User: The target is a DUF1327 domain-containing protein from Enterobacteriaceae: MNLQALKQALKPKLNETKIDGFTVYIHRPSIKDASNCTTLEAVLVYCVKDENGKPIFALEDDNDLINVSEIDQVLANEIYIKVLALISTEDEVDSTEKK

The starting nanobody, numbered sequentially along its chain, is: EVQLVESGGGLVQPGGSLRLSCAASGRSIFGYILAWYRQAPGKGRELVAGISGMRQTNYADSVKGRFTISRDNAKNTLYLQMNSLRPEDTAVYYCAALEPGSKTVDELTAEDYAYWGQGTLVTVSS

Predicted complex (target, then binder):
């Protein structure tokens, strides 16, 4: 297996989903971005993309991106929950067997 | 609305262990920020441990290495494993929950949490 093919296979996979009739692409964070995913707003910024793999959201006002603090709370939570479902938050990372 | 009910409190000797549970009902707590707070007689409520929907945790310095917070989203339940208990751990322990937003689990204070249980008493005494 060549290294470039492996690199592409290991990138976060984009998953098409719909929010209020609009198509967005959600994914698990890269290792680099995972440490930044500490709030609902950060998860939307780092893990939600357009069809070209470009960010949709920003943490603050931006000329080209949507400020996450301005979006509807119910819709923001819906997107957030869909990203969490990709991450499998209940099993492998935080085991109760560490007693 | 989310209702929280704590259980597992009791009397234990120093060095002993207890496991607290907080059962949530009314709504799924998937994605919520969850925490344990405690209040000793004559003192204010203090954070014991918190856990985010992304399973990031924080602990009060006084409990690090002895207490472990965990969540089971399928059972809609929060846990606190308390080991090496000390008399100063004696308090009423409260479960708290908050829908996610702009603050990290480290940035929250007791006043930020929207839902609270009624508490379970832990007494550590010889």
């Amino acid at each position: 297996m060549n290294l470039q093919a492996l690199k592409q296979a290991l990138k976060p996979k984009l998953n098409e989903t719909k929010i209020d009739g609009f198509t967005v692409y959600i994914h698990r964070p890269s290792i680099k971005d995972a440490s930044n995913c500490t709030t609902l707003e950060a998860v939307l910024v780092y893990c939600v993309k357009d069809e070209n793999g470009k960010p949709i959201f920003a943490l603050e006002d931006d000329n080209d991106l949507i400020n996450v603090s301005e979006i509807d709370q119910v819709l923001a939570n819906e997107i957030y929950i869909k990203v969490l479902a990709l991450i499998s938050t209940e099993d492998e990372v935080d085991s109760t067997e560490k007693k | 609305e989310v209702q929280l009910v704590e259980s597992g409190g009791g009397l234990v000797q120093p060095g002993g262990s207890l496991r607290l549970s907080c059962a949530a009902s009314g709504r799924s707590i998937f994605g919520y920020i969850l925490a344990w707070y405690r209040q000793a007689p004559g003192k204010g409520r203090e954070l014991v441990a918190g856990i985010s929907g992304m399973r990031q945790t924080n602990y009060a310095d006084s409990v690090k290495g002895r207490f472990t917070i965990s969540r089971d989203n399928a059972k809609n339940t929060l846990y606190l494993q308390m080991n090496s208990l000390r008399p100063e751990d004696t308090a009423v322990y409260y479960c708290a929950a908050l829908e996610p937003g702009s603050k990290t689990v480290d940035e929250l204070t007791a006043e930020d949490y929207a839902y609270w249980g009624q508490g379970t008493l832990v007494t550590v005494s010889s």

Reply: All structures and binding effects here come from computation rather than measurement.

User: What does Y32L do in the binder's CDR1?

Reply: Y32 has no steady contact with the target. With leucine, predicted affinity increases greatly, and this variant becomes the working design. L32 makes no steady contact either, but binder R55 gains a salt bridge to target E92, binder N73 packs against that glutamate, and binder G101 gains a backbone hydrogen bond to target E41. The benefit seems indirect, perhaps because a smaller side chain lets the loops settle differently.

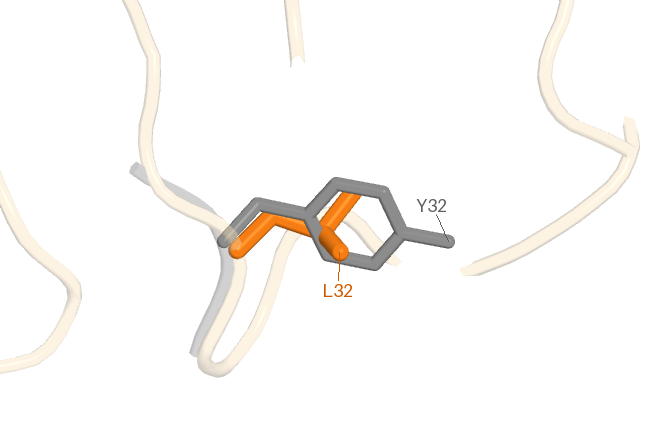
Y32L is shown with the old side chain gray and the new one orange; target residues, otherwise blue, are too distant to appear. Throughout, dashed lines are the polar contacts of just the one model drawn; the text follows the consensus of the predictions, so the two can differ.

User: What about F30L, in the same loop?

Reply: F30 lies against target I81, L84, A85 and S88. The substitution is computed to be unfavorable. Leucine keeps only I81, and binder N73 loses its contact with target E92. The broad aromatic ring probably covers this largely hydrophobic helix face better.

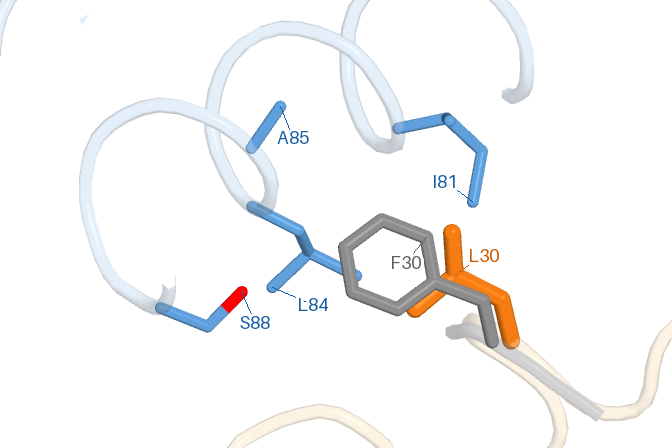
F30L is shown beside target I81, L84, A85 and S88.

User: How does R55N fare in CDR2?

Reply: R55 forms the salt bridge with target E92. This variant comes out behind in the prediction. N55 only grazes target T96, and binder N73 no longer rests on E92. Short, neutral asparagine presumably cannot replace the charge pairing.

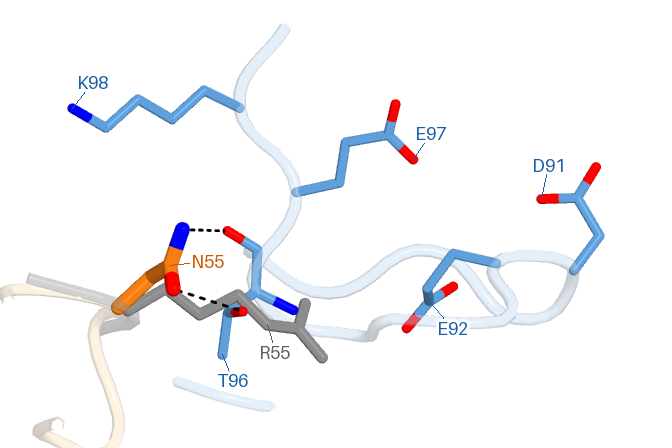
R55N appears with target D91, E92, T96, E97 and K98.

User: And if R55S replaces that same partner of target E92?

Reply: Predicted affinity decreases, so R55 stays. Serine finds no stable target contact, and the packing of binder N73 on E92 is again lost. Both replacements suggest that this position needs reach and positive charge.

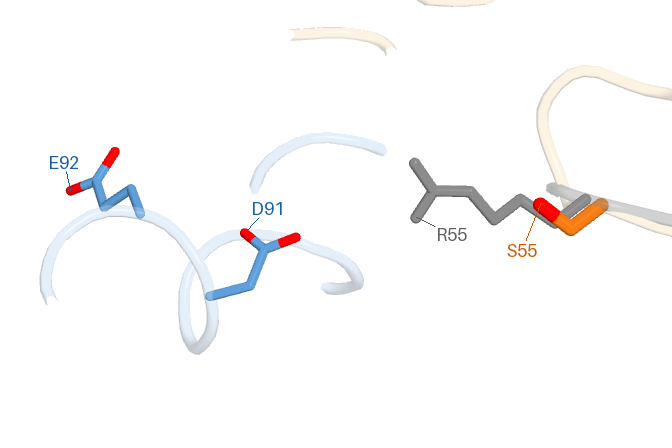
R55S appears with target D91 and E92.

User: What happens with G101E in CDR3?

Reply: The backbone of G101 hydrogen-bonds to the backbones of target L40 and E41. The modelled interface deteriorates sharply. No reliable binding pose emerges, so there are no new contacts to interpret, but such a close backbone approach may leave little room for a side chain.

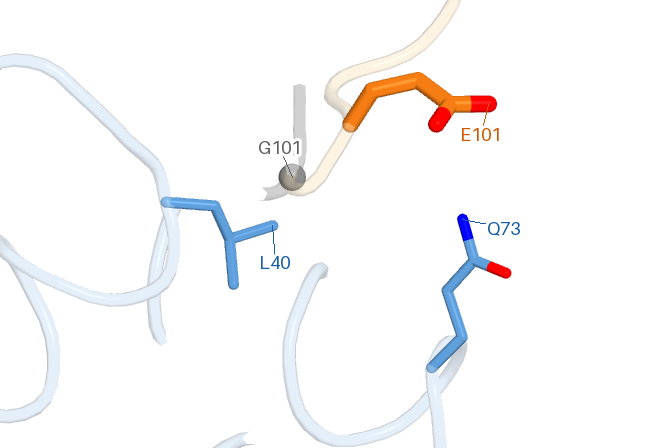
G101E is drawn with target L40 and Q73.

User: Does G101D, a shorter acid, suit that backbone contact?

Reply: It is computed to be strongly unfavorable, and the binder again cannot be placed with confidence. Shortening the acid offers no rescue, which could reflect either its charge or the loss of glycine.

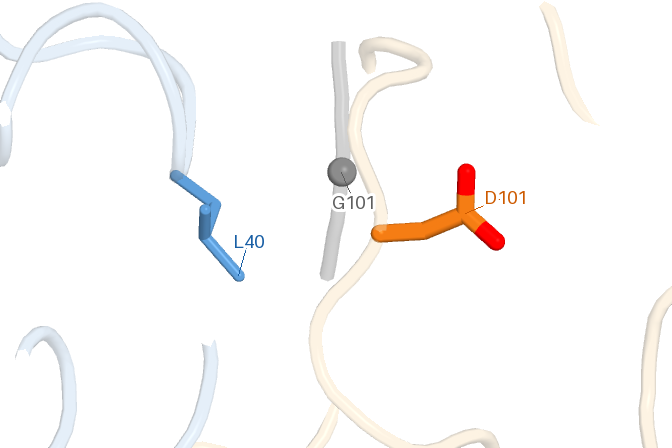
G101D is drawn with target L40.

User: Back in CDR1, what does G31L do?

Reply: G31 lightly brushes target Y80, I81 and L84. Leucine comes out far behind in the prediction, with no dependable pose. Although these neighbors are hydrophobic, the loop probably sits too near the helix to fit a large side chain.

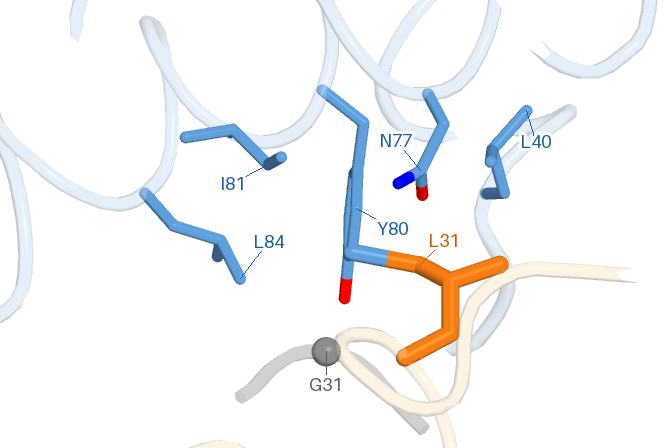
G31L is shown among target L40, N77, Y80, I81 and L84.

User: How about G101N, a neutral residue where glycine bonds to target L40 and E41?

Reply: Predicted affinity decreases greatly. N101 keeps the backbone bond to L40 but not E41, while binder F30 gains contact with target T96. Charge alone therefore cannot explain this position. Glycine's small size or backbone freedom is a likelier requirement, consistent with all three replacements.

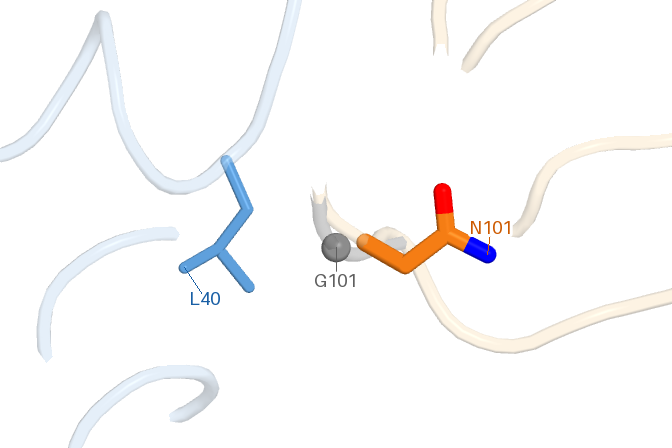
G101N is shown beside target L40.

User: What is the effect of P100W next door?

Reply: P100 rests against target L40 and Y80. Tryptophan is computed to be highly unfavorable. It contacts target Q73 instead. Binder S102 trades packing on target E41 for a hydrogen bond, while binder G101 loses its bond to E41 and binder N73 its contact with target E92. The bulky ring probably cannot fit where proline sits.

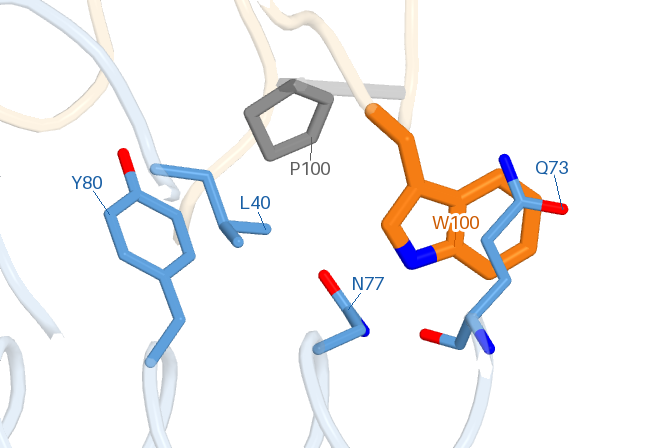
P100W appears with target L40, Q73, N77 and Y80.

User: And P100L, at that same contact with target L40 and Y80?

Reply: The modelled interface improves, and P100L joins Y32L in the working design. Leucine keeps both neighbors and adds target T39. Binder S28 and F30 now touch target T96, and the backbone of binder G31 hydrogen-bonds to target Y80. Target E41 loses its backbone bond to binder G101 and its packing with binder S102. Flexible, medium-sized leucine plausibly fills this patch better than proline without tryptophan's bulk.

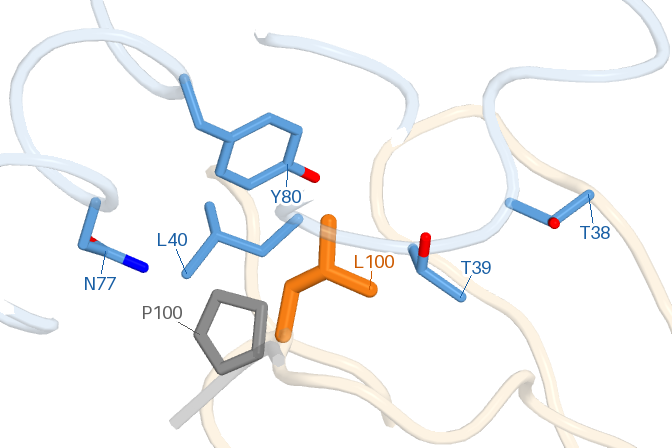
P100L appears with target T38, T39, L40, N77 and Y80.

User: What does K103R do, further along CDR3?

Reply: K103 makes only glancing contact with target T38 and T39. The variant falls far behind the working design in the prediction and has no trustworthy pose. The charge is unchanged, and lysine's faint contacts do not explain so large an effect.

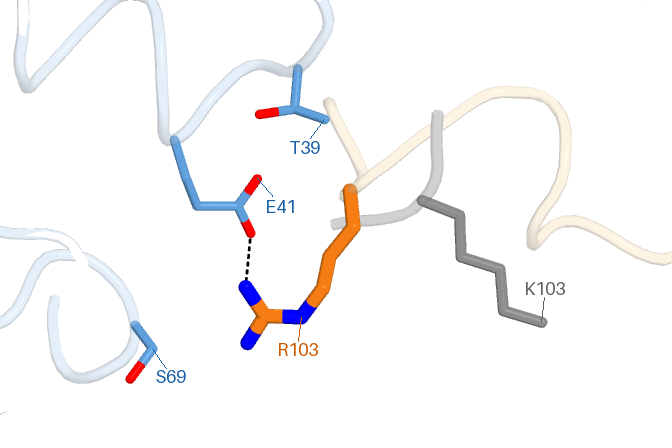
K103R is drawn with target T39, E41 and S69.

User: How does S102N compare?

Reply: In the working design, S102 hydrogen-bonds to target E41. Predicted affinity decreases steeply with asparagine, and the arrangement of the complex becomes uncertain. An amide can also donate hydrogen bonds, but its length and geometry may not suit this spot.

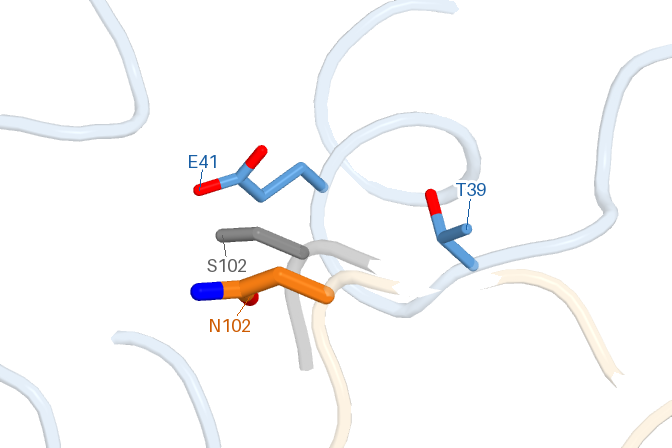
S102N is drawn with target T39 and E41.

User: What if S102G removes the side chain facing target E41?

Reply: The modelled interface deteriorates severely, leaving no convincing pose. Glycine lacks the hydroxyl and may loosen the loop, so smallness alone appears insufficient.

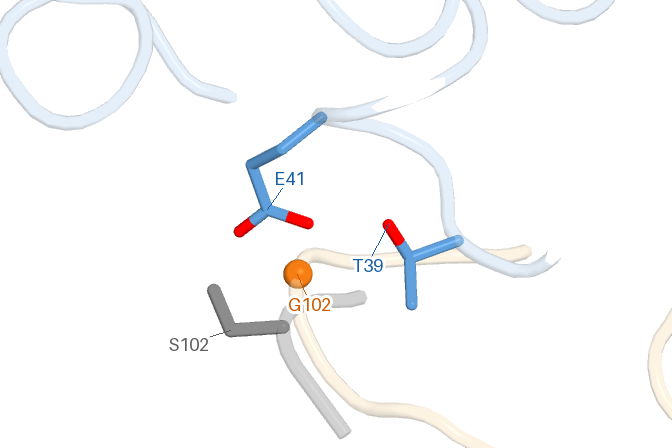
S102G is shown beside target T39 and E41.

User: What about G31D in CDR1?

Reply: G31 now hydrogen-bonds through its backbone to target Y80. Aspartate is computed to be very unfavorable, with no reliable placement of the binder. Burying a charge there could be costly, but since leucine also fares poorly, lack of room is the simpler inference.

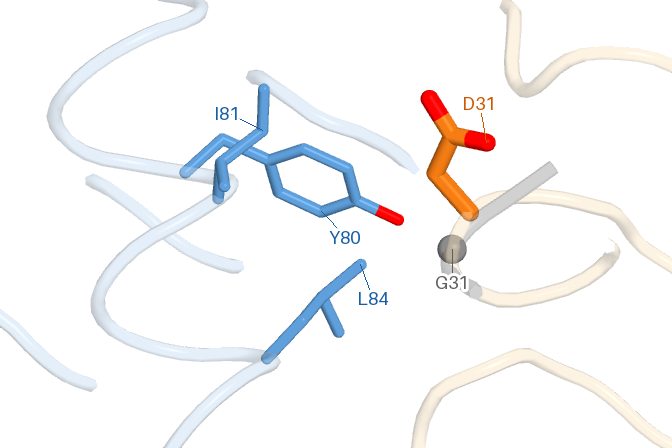
G31D is shown beside target Y80, I81 and L84.

User: And S102L, replacing the serine bonded to target E41 with a hydrophobic residue?

Reply: That variant comes out far behind in the prediction, and its pose is unresolved. Leucine's side chain cannot hydrogen-bond to glutamate. Together, the replacements suggest that both serine's compactness and its hydroxyl matter.

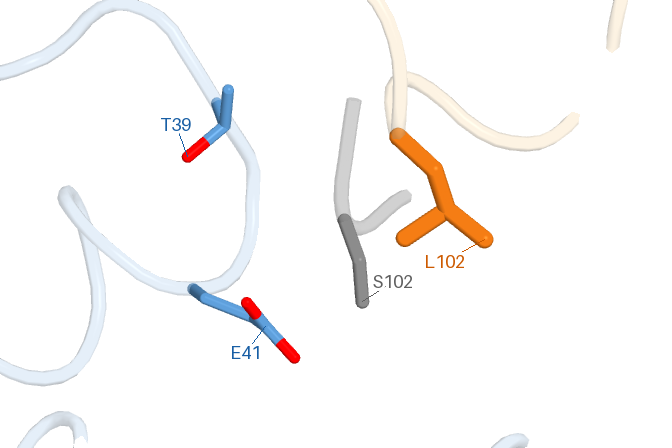
S102L appears with target T39 and E41.

User: What does T104S do in CDR3?

Reply: T104 sits against target T38. Predicted affinity increases, and the working design takes up the substitution. S104 touches the same residue, so the contacts do not explain the gain. Dropping threonine's methyl group may let the loop fit more easily.

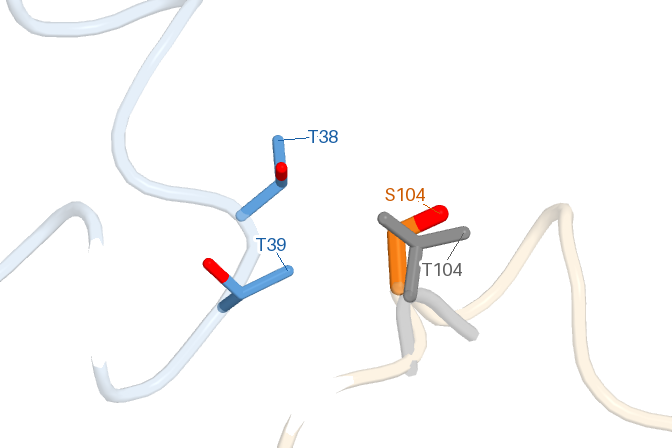
T104S appears with target T38 and T39.

User: Which design is best overall, and what does this target want from a binder?

Reply: The best carries Y32L, P100L and T104S, and comes out far ahead of the start in the prediction, with a confidently modelled interface.

Its sequence is: EVQLVESGGGLVQPGGSLRLSCAASGRSIFGLILAWYRQAPGKGRELVAGISGMRQTNYADSVKGRFTISRDNAKNTLYLQMNSLRPEDTAVYYCAALELGSKSVDELTAEDYAYWGQGTLVTVSS

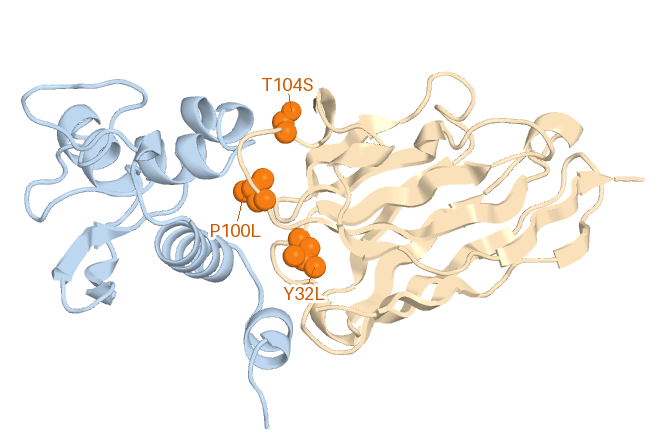
The whole final complex is shown with the target pale blue, the binder pale orange and the side chains changed by Y32L, P100L and T104S as orange spheres.

In CDR1, the predictions favor aromatic F30 on the target helix bearing I81, L84 and A85, glycine at 31 beside target Y80, and leucine over tyrosine at 32, apparently in a supporting role. In CDR2, they favor long, positive R55 opposite target E92. Binder M54 and Q56 contact target C37, and framework N73 bonds to target E92 and S95, but no variant tests these positions.

In CDR3, they favor a medium aliphatic side chain at 100 against target T39, L40 and Y80, glycine at 101 against the backbone of target L40, and serines at 102 and 104 facing target E41 and T38, respectively. Lysine is preferred to arginine at 103, for unclear reasons.

The predictions argue against adding side chains at binder positions 31 or 101, putting a ring as large as tryptophan's at 100, shrinking F30, or replacing R55 or S102, the partners of the target's glutamates.